Interviewer: The target is a ferrous iron transporter FeoA-like domain-containing protein from Clostridia: MKNHIIKEYKPTLLNDINSGEIVKVKEIMGGRNCRNKLMEIGILEGTPIRVLSNSGGPLIVMVGNSRFALGHGMAQKIAVV

The starting antibody Fv, numbered sequentially along its heavy (H:) and light (L:) chains, is: VH: EVQLVESGGGLVQPGGSLRLSCAASGFTLRDYPIHWVRQAPGKGLEWVASIFAVLSEISYADSVKGRFTISADTSKNTAYLQMNSLRAEDTAVYYCARQKRDDEIWRLDEGAFDYWGQGTLVTVSS VL: DIQMTQSPSSLSASVGDRVTITCRASQSVGNDVAWYQQKPGKAPKLLIYSFNKLQSGVPSRFSGSRSGTDFTLTISSLQPEDFATYYCQQGRDGETGPTFGQGTKVEIK

Predicted complex (target, then binder):
């Protein structure tokens, strides 16, 4: 007898990406206010993000030609691939 | 409470040197761009230098390049401005200031200075 | 260099007056303009950032606006404590560093 094995979904979060890595936004898991704030700076599904620093303070990222500081609360809401 | 406290100003002869300190409290200095801005007596504000320690990024105004060196000691939460080859036109009150940042999202190529120290006077005169 | 040309250089007004100060950027700075108030012997105080956003603790009589490269600080009803010099500042990263307007001294009759 064979049961379905349901694999646990654990998205990789931008908050967990090491300095120097480039990732792509898979999903924004925050509410409407969070999504609107991120879209205003060009962060939406498919956006490439380069992590310049993740070393204990806010995440410092490059999006296009612009640099941003993201609080860890915000970076936790961004799933990446 | 966010505070910035400058020290090290004084009277110095032309060609002399002086080191200014900017002691920060209430925030981690490493994580914010820190700026030196000066104001000559009766004049307006002039940006001098900045340091963003977390990215090891430093910038200078053309008027001070080669003579001034900005640095930070993150373990002491303090920024410094080493001023060499001082000239009469360097006479000013020197402020250190913190670049504003939202707790959630902040565009780092846009900058306003939300906290300033009280200033320290540097007088370059024979 | 991005120049910020501020006008007028000084003005006199009465308590209750609407006061307008203008700053023109020599090239595009987007929304990256701040306004500061400075009283004699004191450090500048941030009033407005991102051209129209009010800094925490600043009275709502202060407001900012933009038309292209022209930026405006407005004090809707001048109060005695608003006697000061006002500066605009562009904070554009990368090419020129921040620059300030030359200041506007507001004198209260």
């Amino acid at each position: 007898m064979k049961n379905h094995i349901i694999k646990e979904y654990k998205p990789t979060l931008l908050n967990d990406i090491n300095s120097g890595e480039i990732v792509k936004v898979k999903e924004i898991m925050g509410g409407r206010n969070c999504r609107n704030k991120l879209m205003e700076i060009g962060i939406l599904e498919g956006t490439p993000i380069r992590v310049l620093s993740n070393s204990g303070g806010p995440l410092i990222v490059m999006v296009g030609n612009s640099r941003f500081a993201l609080g860890h609360g915000m970076a936790q809401k961004i799933a990446v691939v | 409470e966010v505070q910035l406290v400058e020290s090290g100003g004084g009277l110095v002869q032309p060609g002399g040197s002086l080191r200014l300190s900017c002691a920060a409290s209430g925030f981690t200095l490493r994580d914010y761009p820190i700026h030196w801005v000066r104001q000559a007596p009766g004049k307006g504000l002039e940006w001098v230098a900045s340091i963003f320690a977390v990215l090891s990024e430093i910038s200078y105004a053309d008027s001070v390049k080669g003579r001034f060196t900005i640095s930070a000691d993150t373990s002491k939460n303090t920024a410094y401005l080493q001023m060499n080859s001082l000239r009469a036109e360097d006479t000013a009150v020197y402020y250190c200031a913190r670049q504003k940042r939202d707790d959630e999202i902040w565009r780092l190529d846009e900058g306003a200075f939300d906290y300033w120290g009280q200033g320290t006077l540097v007088t370059v005169s024979s | 260099d991005i120049q910020m040309t501020q006008s007028p250089s000084s003005l006199s007004a009465s308590v209750g007056d609407r006061v307008t100060i203008t700053c023109r950027a020599s090239q595009s700075v987007g929304n990256d303009v701040a306004w500061y108030q400075q009283k004699p012997g004191k450090a500048p105080k941030l009033l407005i950032y991102s051209f129209n956003k009010l800094q925490s603790g600043v009275p709502s009589r202060f407001s900012g606006s933009r038309s292209g490269t022209d930026f405006t600080l407005t004090i809707s009803s001048l109060q005695p404590e608003d006697f000061a010099t006002y500066y605009c500042q562009q904070g554009r990263d990368g090419e020129t560093g921040p620059t300030f307007g030359q200041g506007t001294k507001v004198e209260i009759k």

Designer: Every structure and binding effect we discuss is a computed prediction, not a measurement.

Interviewer: Does H:W106T, in CDR-H3, favour binding or disfavour it?

Designer: The prediction favours it, so it enters the working design. Tryptophan packs against the target's A69 and shares a backbone-to-backbone hydrogen bond with it. Threonine gives up the packing but keeps the bond. The ring seems dispensable, and a β-branched residue may suit this strand-like pairing.

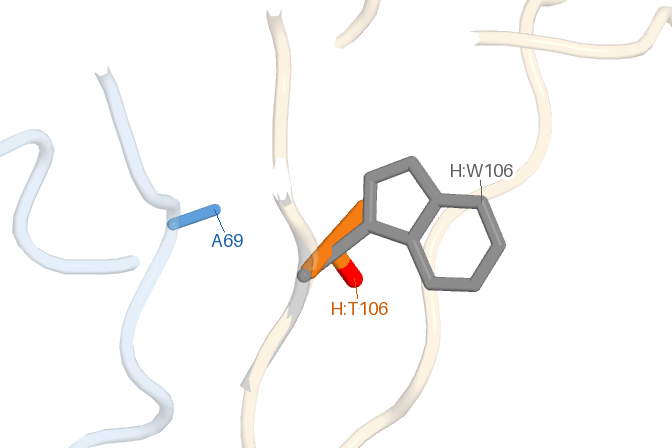
H:W106T beside target A69, with the old side chain gray, the new one orange and target residues blue. Here and below, any dashes link polar atoms that lie close in one sampled model; the discussion ignores those that don't recur across predictions.

Interviewer: If we swap in H:R107G next door, does the binder hold on any differently?

Designer: Yes, its predicted hold is far weaker. Arginine hydrogen-bonds to the target's S66 and packs against F68, whereas the glycine variant cannot be placed reliably. Removing the side chain probably costs both contacts and loosens the loop.

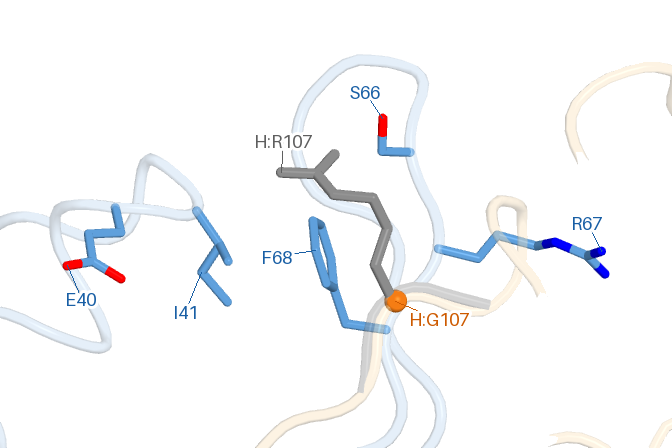
H:R107G with target E40, S66 and F68.

Interviewer: Should I worry about H:L108Y, one step further along?

Designer: Yes, binding is predicted to worsen sharply. Like leucine, tyrosine contacts the target's I60, R67, F68 and A69 and keeps a backbone hydrogen bond with R67. But H:D109 loses its hydrogen bond to the R67 backbone, so the larger ring may disturb the loop's fit.

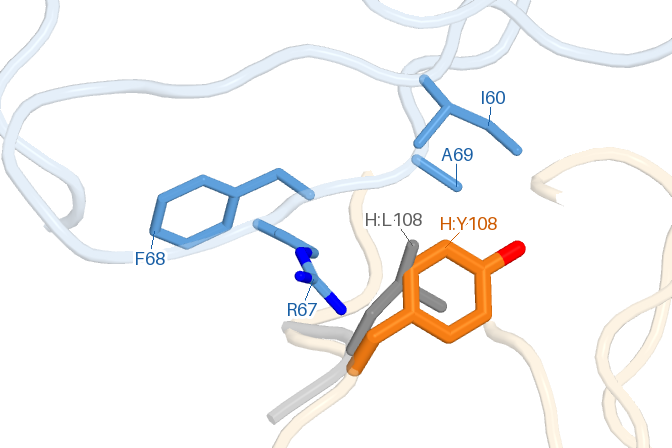
H:L108Y with target I60, R67, F68 and A69.

Interviewer: What is the expected outcome of H:I105Q, also in CDR-H3?

Designer: Binding is likely to be heavily impaired. Isoleucine nestles among the target's K37, I41, L70 and M74. Glutamine adds a hydrogen bond to the K37 backbone but lets go of L70 and M74. One polar bond is apparently poor compensation in such a hydrophobic spot.

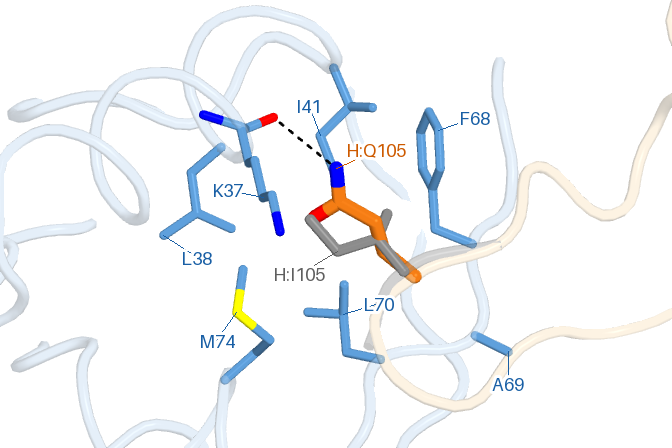
H:I105Q with target K37, I41, L70 and M74.

Interviewer: Are H:D103Q and H:L108D together expected to enhance or reduce affinity?

Designer: They are expected to reduce it greatly, leaving no dependable model of the complex. H:D103 only grazes the target's G71, while H:L108 lies against I60, R67, F68 and A69. I suspect the charge placed on that largely nonpolar patch, but this pair cannot separate the two effects.

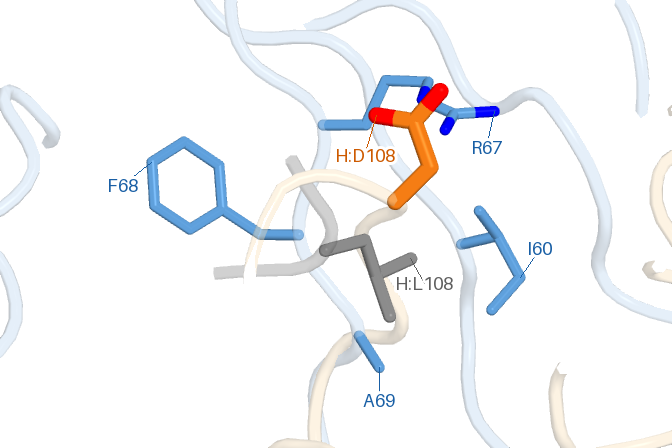
H:L108D laid onto the earlier design's pose, with target I60, R67, F68 and A69.

Interviewer: Does pairing H:L55N in CDR-H2 with L:D93H in CDR-L3 favour binding?

Designer: The prediction strongly disfavours it. Leucine packs against the target's L52 and I60, but asparagine only brushes L52. Histidine gives up the aspartate's salt bridge to target R67. H:V54 picks up contact with I60, apparently too little to compensate. Either mutation, or both, could be responsible.

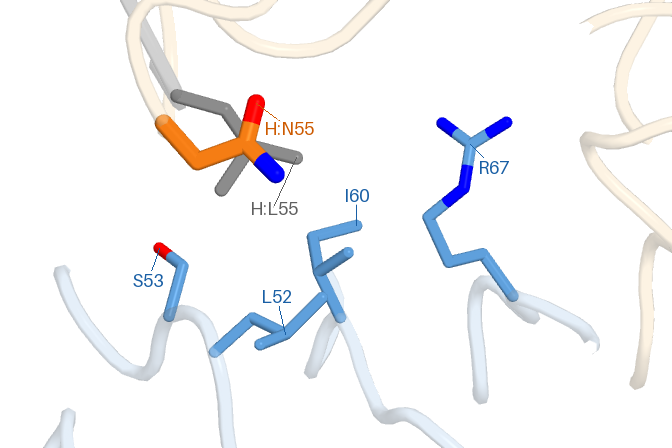
H:L55N with target L52, S53 and I60.

Interviewer: With H:R101I in CDR-H3, does the grip change?

Designer: Yes, it is predicted to hold better, and the mutation joins H:W106T in the working design. Arginine packs against the target's P58 and A69. Isoleucine keeps only A69, and H:R30 loses a hydrogen bond to the target's S55 backbone. Those losses don't explain a gain, but a compact hydrophobic residue may suit this nonpolar surface better than a flexible, charged one.

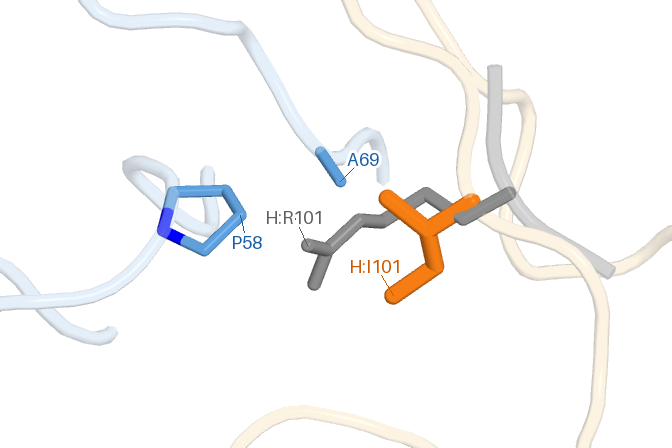
H:R101I with target P58 and A69.

Interviewer: Should I be concerned about H:L108Y on this updated background?

Designer: Yes, predicted binding again falls steeply. Tyrosine retains the backbone bond and packing with target R67, but loses leucine's contacts with I60, F68 and A69. H:D109 also loses a salt bridge to R67. The ring seems hard to accommodate here.

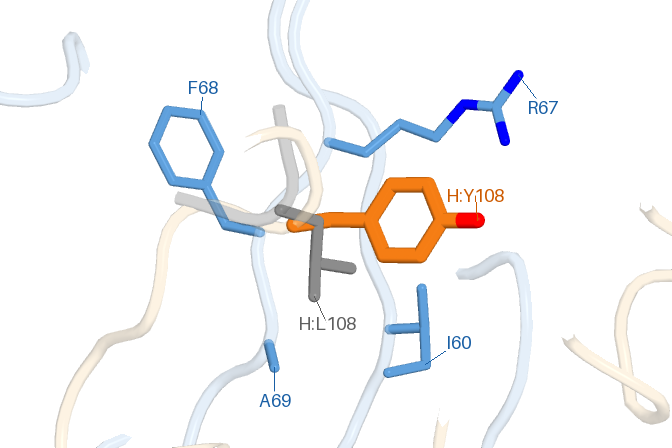
H:L108Y on the H:R101I background, with target I60, R67, F68 and A69.

Interviewer: What do you expect from H:R30I in CDR-H1 combined with H:T106P?

Designer: Probably much poorer binding, with no trustworthy placement on the target. Isoleucine cannot make the arginine's side-chain hydrogen bond to target S55. Proline lacks a backbone NH, which could break the pairing that threonine makes with A69. Both are plausible causes, and neither is isolated.

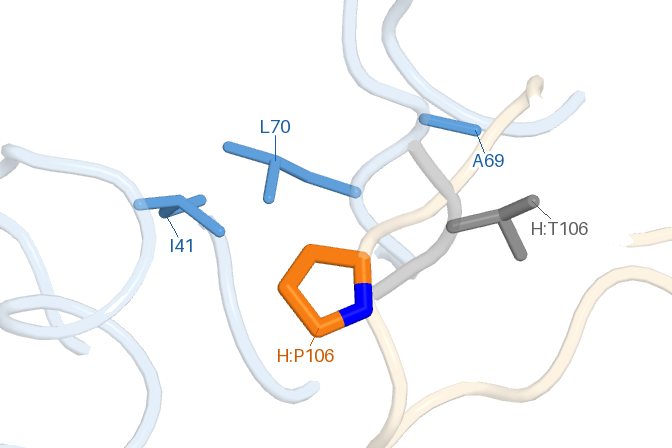
H:T106P with target I41, A69 and L70.

Interviewer: Is H:D31Y, in CDR-H1, expected to raise or lower affinity?

Designer: It is expected to do neither, so the working design stays as it is. Aspartate touches only the target's P58. Tyrosine spreads across G56, G57 and P58 and hydrogen-bonds to the S55 backbone. However, H:R30 loses its bond to S55, so the changes may cancel.

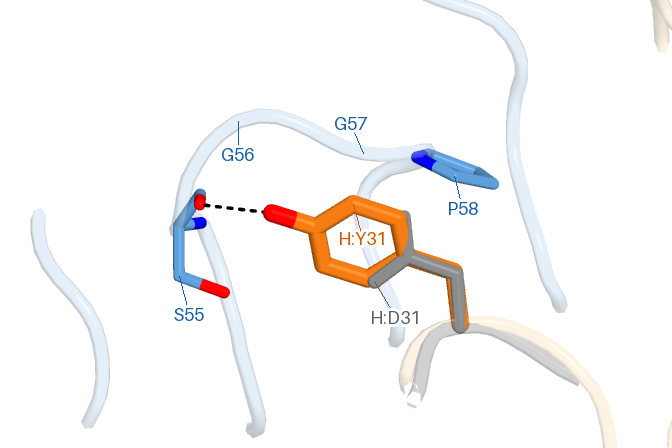
H:D31Y with target S55, G56, G57 and P58.

Interviewer: Does H:D31Y together with H:D109S, in CDR-H3, favour binding?

Designer: The prediction favours the pair, and both enter the working design. Tyrosine makes the same contacts as it does alone. Serine gives up the salt bridge to target R67 and makes no lasting contact, while H:L108 slips off I60 and A69. Since H:D31Y alone is neutral, the gain points to H:D109S, at least alongside the tyrosine. The contacts don't explain why.

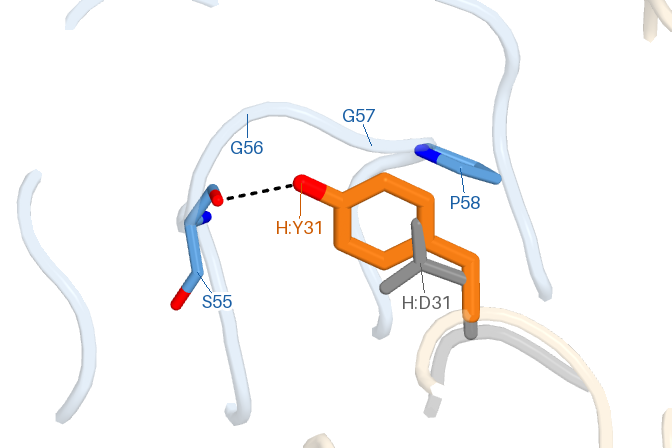
H:D31Y in the variant with H:D109S, beside target S55, G56, G57 and P58.

Interviewer: If we swap in H:V54I, in CDR-H2, is the hold any different?

Designer: Not really, the prediction is about the same, so valine stays. It skims the target's S53, S55 and I60. Isoleucine packs against S53, and H:R30 gains a hydrogen bond to the S55 backbone. This peripheral position seems to accept an extra carbon without rewarding it.

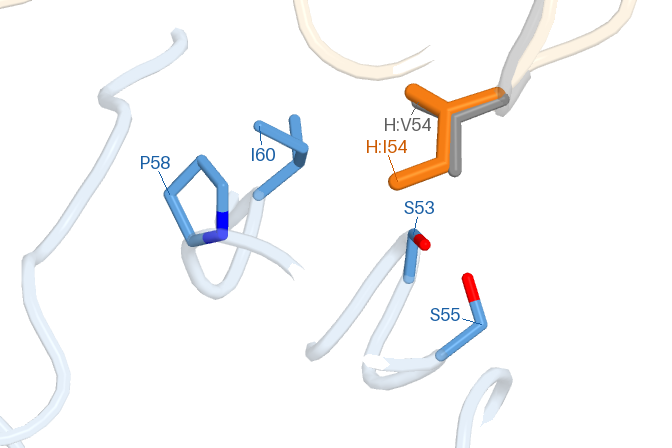
H:V54I with target S53, S55 and I60.

Interviewer: Is there reason to worry about H:Y31F with H:L108Y?

Designer: Yes, predicted binding is far worse. Phenylalanine still covers target S55 through P58 but lacks tyrosine's hydrogen bond. H:Y108 adds I60 and A69 to leucine's contacts, while H:I101 loses A69. The effects aren't separated, but H:L108Y is the likelier cause given its earlier results. Touching more of the target need not mean fitting it better.

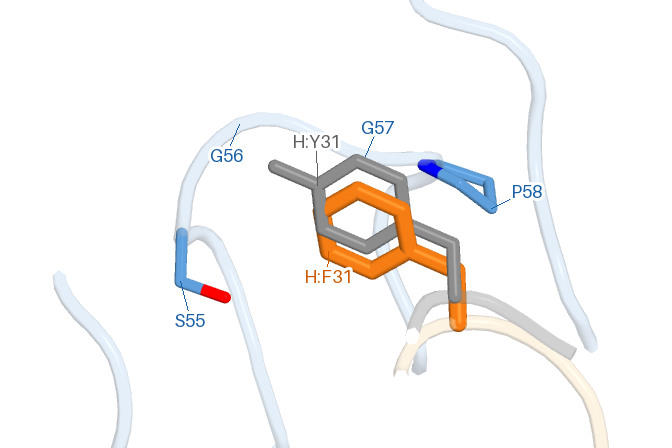
H:Y31F with target S55, G56, G57 and P58.

Interviewer: How is H:D103S expected to compare with the working design?

Designer: Binding is likely comparable, so it isn't adopted. Aspartate and serine both make only glancing contact with target G71, which suggests that the charge here matters little.

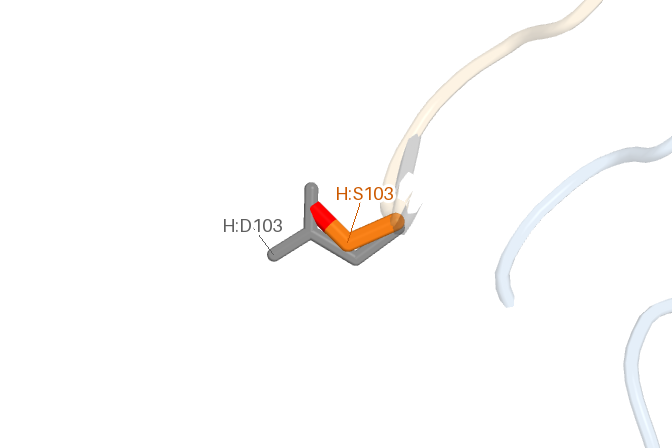
H:D103S, with no target residue close enough to be drawn.

Interviewer: Is H:L55M expected to enhance or reduce affinity?

Designer: Neither is expected, and leucine stays. Methionine drops the contact with target S53 but still packs against L52 and I60. Covering those two hydrophobic residues seems to be what counts, consistent with the poor result for the pair containing H:L55N.

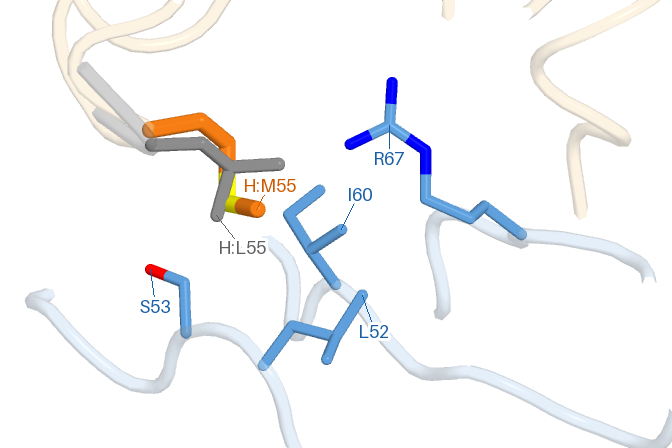
H:L55M with target L52, S53 and I60.

Interviewer: Does H:R107Y favour binding or disfavour it?

Designer: The prediction disfavours it, though less severely than glycine earlier. Tyrosine keeps the hydrogen bond to target S66 and the contact with F68, and adds packing on S66. H:L108 even regains I60. The contacts don't account for the decline, but arginine's positive charge may matter with the target's E40 nearby.

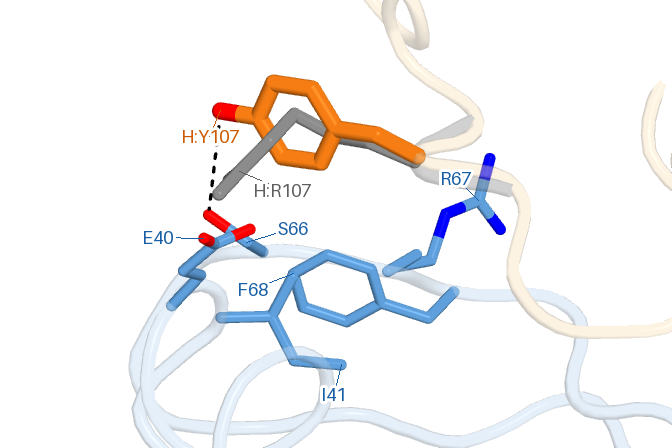
H:R107Y with target E40, S66 and F68.

Interviewer: With H:I105V and H:T106G together, does the binder hold on differently?

Designer: Yes, it is predicted to lose much of its hold. Valine keeps target I41, L70 and M74 but no longer reaches K37. Glycine preserves the backbone bond to A69, though H:I101 loses its contact there. A less well-filled pocket and a floppier loop could each contribute.

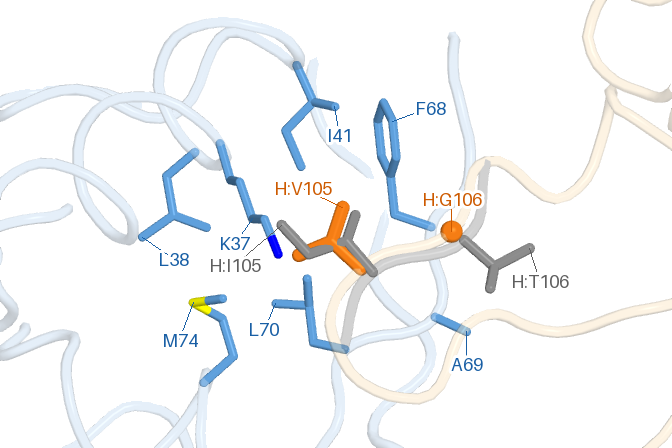
H:I105V and H:T106G with target K37, I41, A69, L70 and M74.

Interviewer: Should H:Y31I worry me?

Designer: No, it seems to leave predicted binding alone, and tyrosine stays. Isoleucine touches only target G57, giving up G56, P58 and the hydrogen bond to the S55 backbone. H:R30 takes over bonding to that backbone, so these neighbours may cover for each other.

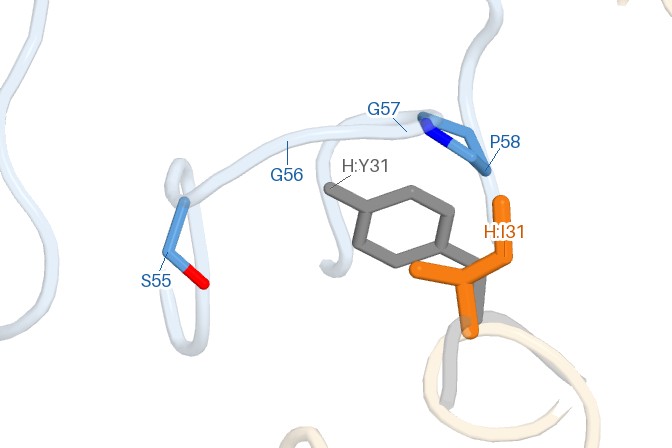
H:Y31I with target S55, G56, G57 and P58.

Interviewer: Which design comes out best overall?

Designer: The one carrying H:D31Y, H:R101I, H:W106T and H:D109S. It is predicted to bind far better than the starting antibody, with a confidently modelled interface. Its sequence is: VH: EVQLVESGGGLVQPGGSLRLSCAASGFTLRYYPIHWVRQAPGKGLEWVASIFAVLSEISYADSVKGRFTISADTSKNTAYLQMNSLRAEDTAVYYCARQKIDDEITRLSEGAFDYWGQGTLVTVSS VL: DIQMTQSPSSLSASVGDRVTITCRASQSVGNDVAWYQQKPGKAPKLLIYSFNKLQSGVPSRFSGSRSGTDFTLTISSLQPEDFATYYCQQGRDGETGPTFGQGTKVEIK

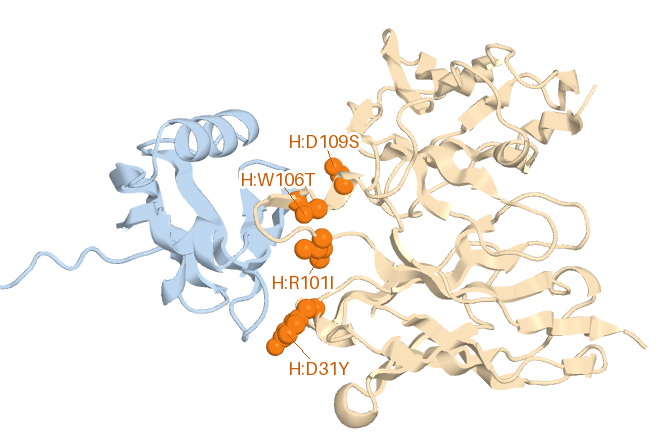
The whole final complex, with the target pale blue, the binder pale orange and side chains that differ from the start as orange spheres.

Interviewer: So what does this target want from a binder?

Designer: The predictions favour a CDR-H3 that pairs backbone to backbone with the target, H:E104 with G71, H:T106 with A69 and H:L108 with R67. Along that stretch, they favour isoleucine at H:105 against K37, I41, L70 and M74, threonine over tryptophan at H:106, arginine at H:107 beside S66 and F68, and leucine at H:108. On either side, they prefer a compact hydrophobic residue at H:101 and, with H:Y31 present, serine over aspartate at H:109.

In CDR-H2, leucine or methionine at H:55 suits the target's L52 and I60. H:F52 packs against I60, and H:E57 and H:E104 form salt bridges to target R67 and K37, though no variant tests those three binder positions. H:31, H:54 and H:103 tolerate some change.

The predictions argue against glutamine at H:105, glycine or tyrosine at H:107, and tyrosine at H:108. Proline or glycine at H:106, aspartate at H:108, valine at H:105 and asparagine at H:55 also look risky, although each appears only alongside another mutation.